Designing a minibinder against ribose-5-phosphate isomerase

The binder covers an exposed strand of a eukaryotic ribose-5-phosphate isomerase, with a target helix on one side and a patch of nonpolar and acidic residues on the other. The first strand of the 87-residue binder pairs with the target strand, and its first helix lies over the patch. All structures and outcomes here are computed predictions, not measurements.

Target sequence: MNMNELKKRAAVEAVKQVKSGNVVGLGTGSTAYFAVEELGRLLREGILKDIVGVATSIETDTHARSLNIPMTDIDSVDSIDLAIDGADEVDPDLQLIKGKGAALLREKSTEILTSKFIVIVDESKIVSKLGTKDAVPVEITPFGWKQTQKRLSKYGEAVLRPSKEDASKPLVTDNGNYIIDLRFPEGISNPKEMDKELKLITGVVDHGLFIDMAHSVGLGMESRLMNR

Starting binder: MRKKPVKMPKLMKKLAKFFLKKLRKAEPGSEATAFVDYDPEDNTATFTLEAEVNGKKKKATVTVKDGKIVSESNISIEEIEEVLEEE

The predicted pose of the binder on its target:
């Protein structure tokens, strides 16, 4: 069984919590992809009805529309019944790092509107301390980005994320912003305090620490032949 | 302020692994999912374990409030306590 099959299994189980009539936040990334696919299937087969999606990225919006999922914008809803997304890290208290896919701002903006934020991950994402595996993505305004990078550097190694298509240019988010990947040498001892500190830095829009936002975490596991 | 007596993702993995062992004769490549649903206002975590073994779906639930098991389904308190003592 490959990792994609485990992600798909967790995503399918998460989508079973969607009810007809729901407004659903649709995550971004390889794991969330399978949730969007399954939602599309359930709508196509008539199992679910009257679903409206809110996307966390232009990529997800395009994908969901290609599956004929009815979509609306974040400003057209008062709340979201549930949201399904992945994460880069999940710690013992269900705090998250997200944003490797460069969608953190729309993800956070969308996912804060629900009381049922379902996170689907594989085993590799479970960490004992946030920041030990991945850098924290920080979304910043382009203006003065080198100065913002210097301000972030007091916490660790701050690296401007390059475009995947042209490494000589910065990645530009759906919001027209840049990403600084901030690596903490010892991980993050107090994610709640770091969340506050990063939000106060001039030039920072938001960042990849999703604090006290997850309501459910799902994991796909494969049985191994254990008793030989 | 919040009481976190259980490392939720780690317990989720342990319970899923135990659940698969309990179902016996699991085929190589059999799959399980484990979800933890946490309500911070109640300090309540509900673990939902689901597996498919030999084409049949099996499900178990465990609810932990303030660090104490307050309900279970298709898994006994004794089995849960064994899982909590591992490690």
């Amino acid at each position: 069984m490959n990792m994609n099959e485990l992600k798909k299994r967790a995503a399918v189980e998460a989508v079973k919590q969607v009810k007809s009539g729901n407004v659903v936040g649709l995550g971004t990334g390889s794991t969330a992809y399978f949730a969007v696919e399954e939602l599309g299937r359930l709508l196509r087969e008539g199992i679910l009805k009257d679903i409206v999606g809110v996307a966390t990225s232009i990529e997800t919006d395009t994908h969901a529309r290609s599956l004929n999922i009815p979509m609306t914008d974040i400003d057209s809803v008062d709340s979201i019944d549930l949201a399904i997304d992945g994460a880069d890290e999940v710690d013992p208290d269900l705090q998250l790092i997200k944003g490797k896919g460069a969608a953190l701002l729309r993800e956070k903006s969308t996912e804060i509107l629900t009381s049922k934020f379902i996170v689907i991950v594989d085993e590799s994402k479970i960490v004992s301390k946030l920041g030990t595996k991945d850098a924290v993505p920080v979304e910043i305004t382009p203006f003065g980005w080198k100065q913002t990078q210097k301000r972030l550097s007091k916490y660790g190694e701050a690296v401007l994320r390059p475009s995947k298509e042209d490494a000589s240019k910065p990645l530009v988010t759906d919001n027209g912003n840049y990403i600084i990947d901030l690596r903490f040498p010892e991980g993050i001892s107090n994610p709640k305090e770091m969340d506050k500190e990063l939000k106060l830095i001039t030039g920072v829009v938001d960042h990849g620490l999703f604090i006290d936002m997850a309501h459910s975490v799902g994991l796909g596991m494969e049985s191994r032949l254990m008793n030989r | 302020m919040r009481k976190k007596p259980v490392k939720m993702p780690k317990l989720m993995k342990k319970l899923a692994k135990f659940f698969l062992k309990k179902l016996r004769k699991a085929e190589p490549g059999s799959e399980a999912t484990a979800f933890v649903d946490y309500d911070p206002e109640d300090n309540t975590a509900t673990f939902t374990l689901e597996a498919e073994v030999n084409g049949k779906k099996k499900k178990a639930t465990v609810t932990v409030k303030d660090g104490k098991i307050v309900s279970e389904s298709n898994i006994s308190i004794e089995e849960i306590e064994e899982v909590l003592e591992e490690e």

Each variant is made from the best design so far and compared with it.

1. Q: What is the verdict on L20E: tighter, looser or the same predicted binding? A: Far looser. In the binder's first helix, L20 rests against target S223, whereas the glutamate variant cannot be placed reliably on the target. A charge is probably costly at this contact.

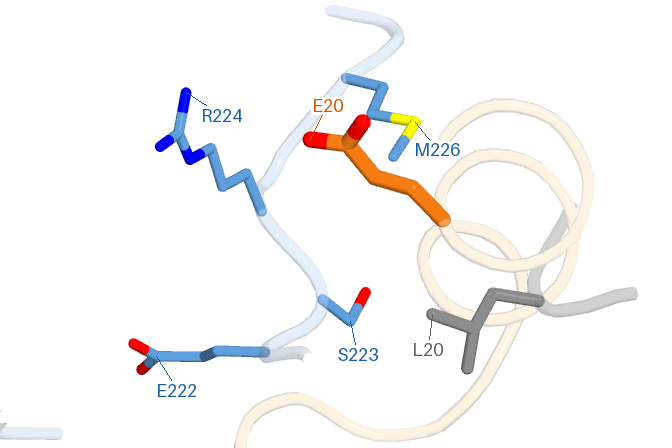
L20E laid onto the earlier pose, with the old side chain gray, the new one orange, and target E222, S223, R224 and M226 blue. Only one of the repeated predictions is pictured each time, with dashes for its possible hydrogen bonds; the description keeps to bonds found in a majority of the models.

2. Q: D37E+K57T: keep or toss? A: Toss; predicted binding worsens. The longer E37 retains the hydrogen bond to target S216, adds one to Q17 and forms a salt bridge with K116, while T57 removes a like charge near target K16. However, the pose shifts, and binder K7 and M8 lose contacts with target P92, which may outweigh those gains.

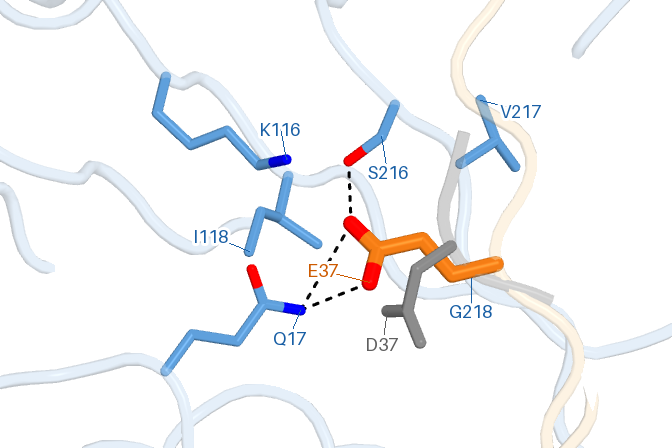
D37E near target Q17, K116 and S216, with the old binder laid onto the new pose.

3. Q: Is modelled binding impaired by T33K+A51Y? A: Yes, severely. Binder T33 lies against target R9 and E13, while A51, in the second strand, has no stable target contact. The variant has no dependable pose. Lysine might repel R9, or tyrosine might crowd the binder's fold, but the two effects cannot be separated.

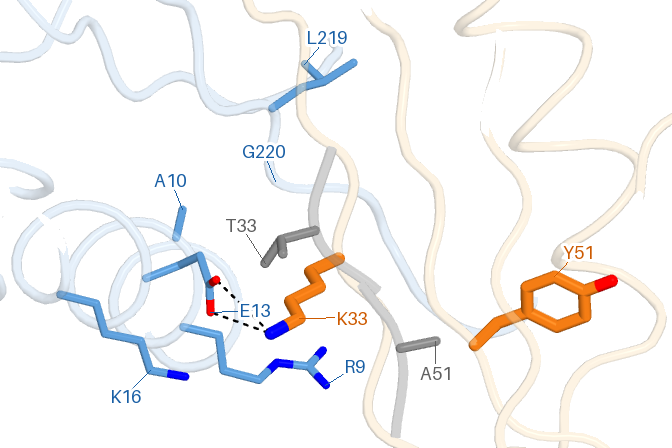
T33K+A51Y with target R9, A10, E13 and K16.

4. Q: Is T33V+D37Y expected to keep, gain or lose binding? A: Likely to lose a great deal. In a shifted pose, V33 leaves target E13 and touches M1, L6 and R9. Y37 meets target I118 and S216 but lacks the aspartate's hydrogen bond. Backbone bonds to target P92 and S223 also disappear, suggesting a poorer fit overall.

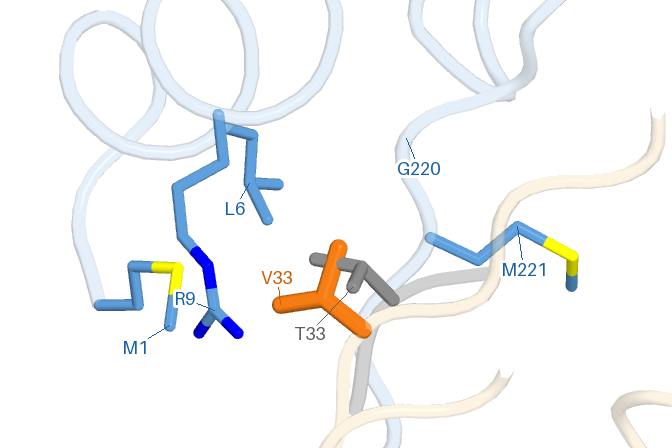
T33V near target M1, L6 and R9, with the old binder laid onto the new pose.

5. Q: After A16W+K57D, does predicted binding go down? A: Yes, it does. The small helix residue A16 fits against target M221, whereas W16 meets V217, and the shifted binder loses several contacts with target P92. Tryptophan may be too bulky here. D57 removes the like charge near target K16, yet the pair still fares worse.

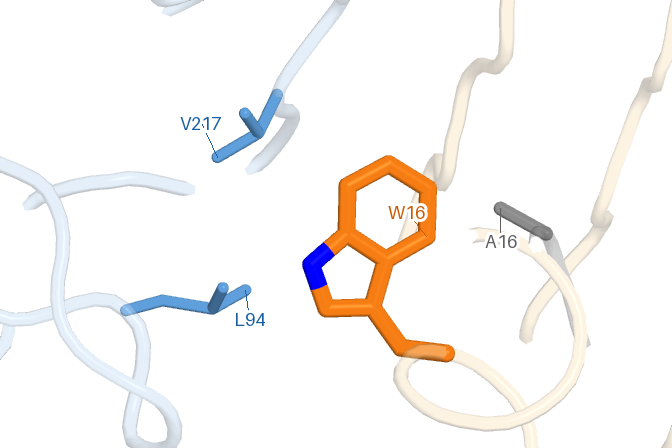
A16W near target L94 and V217, with the old binder laid onto the new pose.

6. Q: Is G29N+V36T predicted to bind more tightly, more loosely or the same? A: More loosely. At the start of the binder's first strand, N29 loses glycine's backbone bond to target S223. Further along, the more polar T36 keeps its backbone bonds but gives up valine's nonpolar contact with target L94. Either loss could matter.

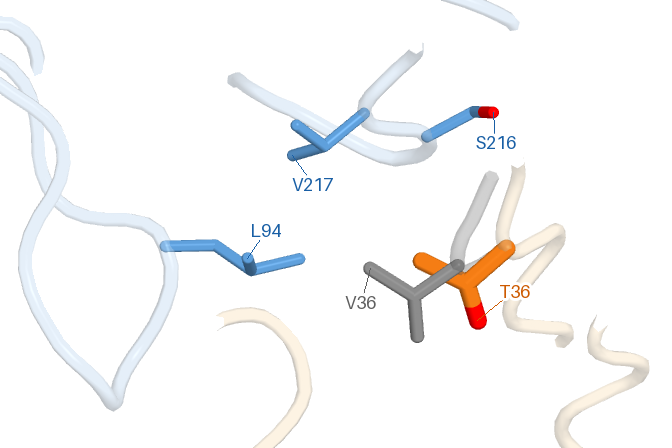
V36T with target L94, S216 and V217.

7. Q: K17R: keep or toss? A: Toss; computed binding weakens. In the binder's helix, K17 lies against target M226. Arginine instead forms a salt bridge with target E123, and binder K13 loses its contact with target I126. The new charge pair apparently does not repay the lost packing.

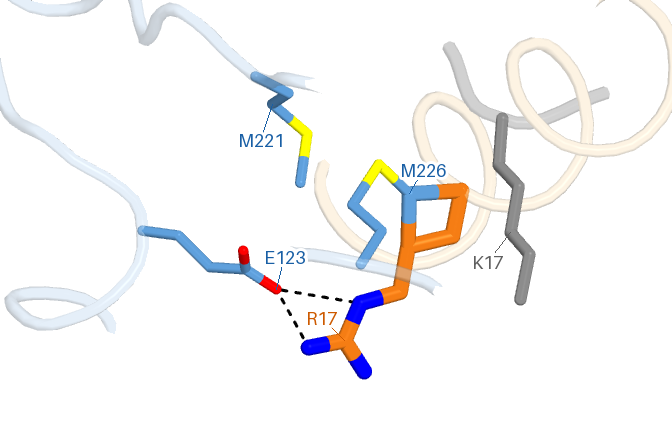
K17R with target E123, M221 and M226.

8. Q: Does R2N+A32L impair predicted binding? A: Yes, it is impaired. Binder loop position 2 has no lasting target contact in either form. L32 keeps the backbone bond to target M221 and adds packing there, but binder T33 loses target R9 and binder F35 loses target I120. The larger side chain may unsettle the rest of the strand.

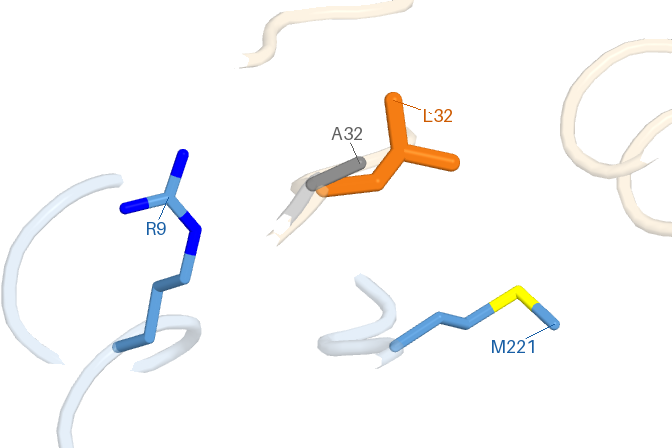
A32L with target R9 and M221.

9. Q: Should K13R+A16H be expected to keep, gain or lose binding? A: Likely to lose it. Binder K13 touches target I126 and forms a salt bridge with E123, and binder A16 touches target M221. Neither replacement holds a target contact, and binder M8 and P9 lose target L94. The helix seems to seat less well with this bulkier, polar pair.

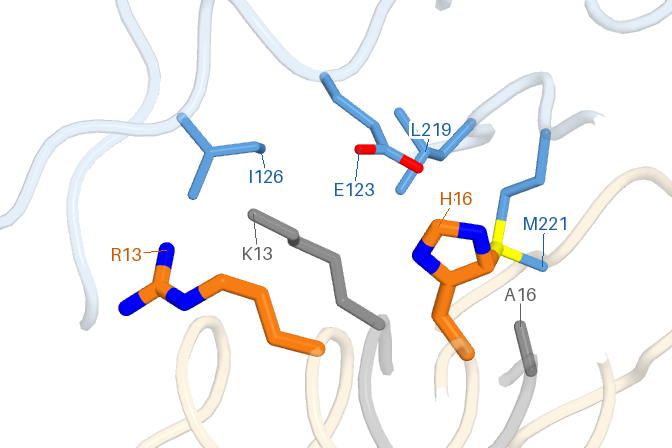
K13R+A16H with target E123, I126, L219 and M221.

10. Q: Does modelled binding go down after R24K+T33I? A: No, it goes up instead, and both substitutions are carried forward. I33 retains threonine's contacts with target R9 and E13 and also reaches A10, plausibly filling a nonpolar space between the charged side chains. Binder loop position 24 has no stable target contact before or after, so I33 is the likelier cause, though it is not tested alone.

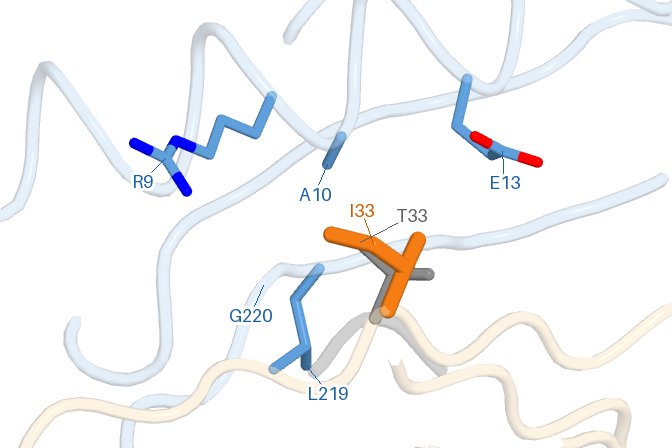
T33I with target R9, A10 and E13.

11. Q: What is the verdict on K7L+A34S+F35L: tighter, looser or the same? A: Far looser, by prediction. Binder F35 spans target E13, A14, I118, I120 and G218. In the shifted pose, L35 abandons these and takes over the backbone bond to target L219 from binder position 34, suggesting that the strand has slipped. L7 gains target I126 and V217, but neighbouring M8 loses target P92, D93 and L94.

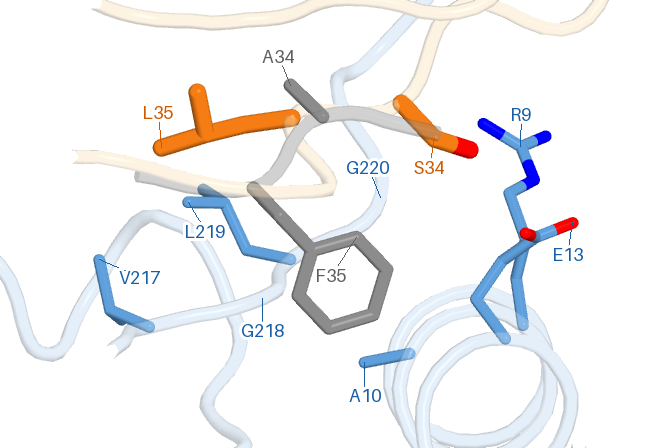
A34S+F35L with target R9, E13, G218 and L219.

12. Q: V6L+G29P+F35M: keep or toss? A: Toss; predicted binding worsens sharply. Binder position 6 only grazes the target either way. P29, which has no backbone amide hydrogen, loses the bond to target S223. M35 touches only target V217 and G218, leaving the target helix. Both strand substitutions plausibly contribute.

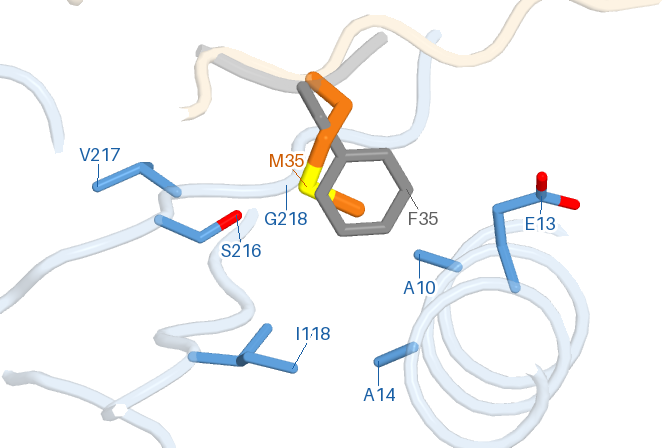
F35M with target E13, A14, I118, V217 and G218.

13. Q: Is computed binding impaired by S30T? A: Not at all; it is enhanced, and T30 is carried forward. Threonine keeps the backbone pairing with target S223, although a second hydrogen bond to that residue drops out. The contacts do not explain the gain; threonine's preference for strands may help.

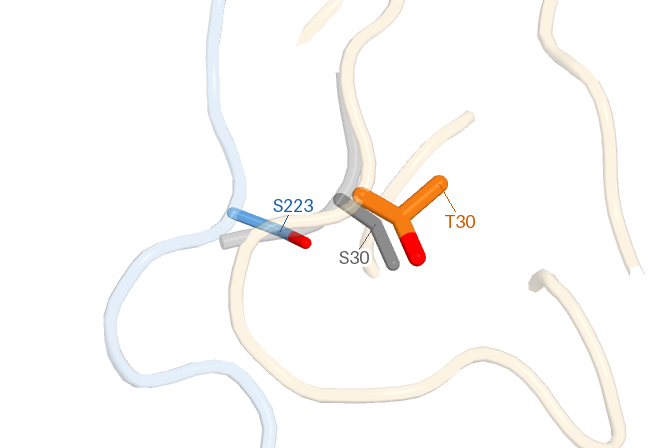
S30T with target S223.

14. Q: Is P9S+N74G expected to keep, gain or lose binding? A: Likely to gain, so both substitutions stay. Near the start of the binder's helix, P9 rests on target D91, P92, L94 and I126. Serine exchanges that packing for a hydrogen bond to the D91 backbone, which may suit this spot better. G74 holds no target contact, but an effect through its loop cannot be excluded.

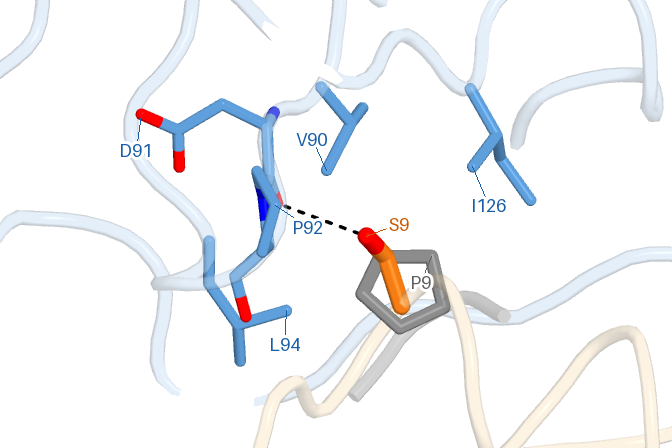
P9S with target D91, P92, L94 and I126.

15. Q: After M12L+K13L+P28K, does predicted binding fall? A: No, it rises, and all three are carried forward. L12 preserves methionine's contacts with target V217 and L219. L13 gives up the salt bridge but still lies against target E123 and I126. In the loop, K28 loses proline's contact with target L225. Binder S9 gains target I126, and binder P40 gains target H215. A leucine-rich helix face may fit better, though no single substitution is isolated.

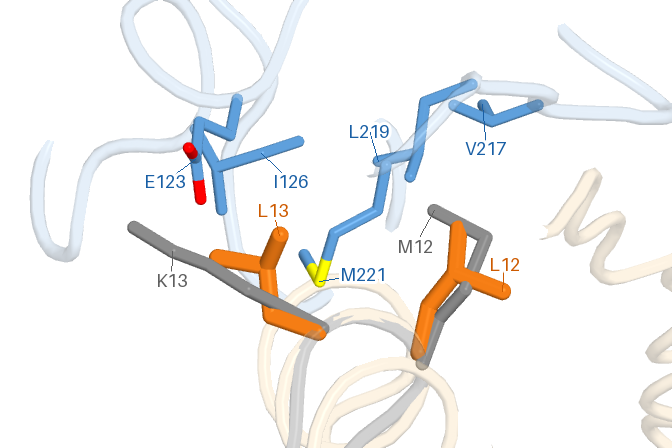
M12L+K13L with target E123, I126, V217 and L219.

16. Q: Does K10F+L20E give tighter, looser or the same modelled binding? A: Looser. Binder K10 has no stable target contact, while F10 reaches target P92, I126, V127 and S128. However, E20 largely loses leucine's packing on target M221, E222 and S223, and binder T30 loses its backbone bond to S223. Since L20E also fares badly alone, it is the likelier cause.

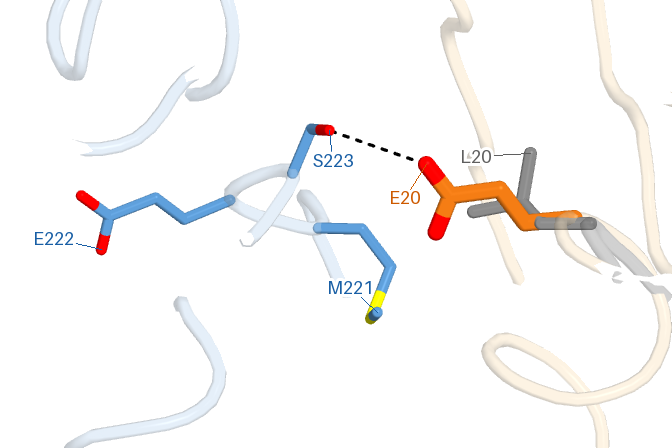
L20E with target M221, E222 and S223.

The best design overall comes from variant 15 and carries P9S+M12L+K13L+R24K+P28K+S30T+T33I+N74G. It is predicted to bind far better than the starting design, with a confidently modelled interface.

Final binder: MRKKPVKMSKLLLKLAKFFLKKLKKAEKGTEAIAFVDYDPEDNTATFTLEAEVNGKKKKATVTVKDGKIVSESGISIEEIEEVLEEE

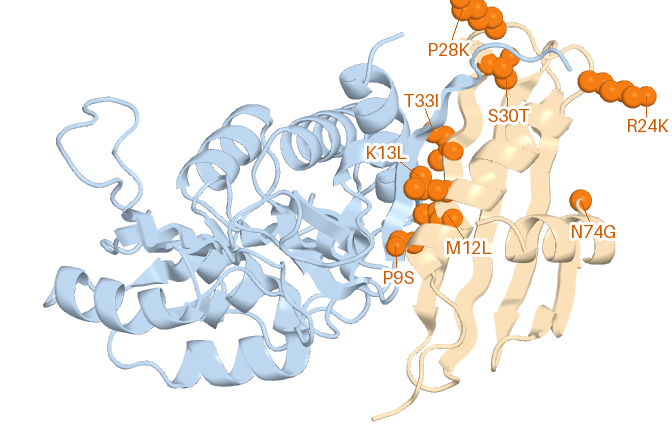
The final complex, with the target pale blue, the binder pale orange and the side chains that differ from the start as orange spheres.

The predictions favor a binder strand whose backbone, at G29, T30, A32, A34, V36 and Y38, pairs with the target from S223 to H215. On that strand, they favor isoleucine at 33 against target A10, phenylalanine at 35 reaching target A14 and I120, and nonpolar valine at 36 against target L94. The binder's acidic E31 and D37 meet target R9 and K116.

Along the binder's helix, the favored arrangement has M8 and S9 hydrogen-bonded to the target backbone at P92 and D91, leucines at 12, 13 and 20, and a small alanine at 16 against target M221. The predictions argue most directly against glutamate at 20 and arginine at 17. Combined substitutions also suggest avoiding bulk at 16 or 32, replacing G29, or removing the ring at 35. Added salt bridges or packing tend not to help when they come at the cost of the backbone bonds to target P92 or S223.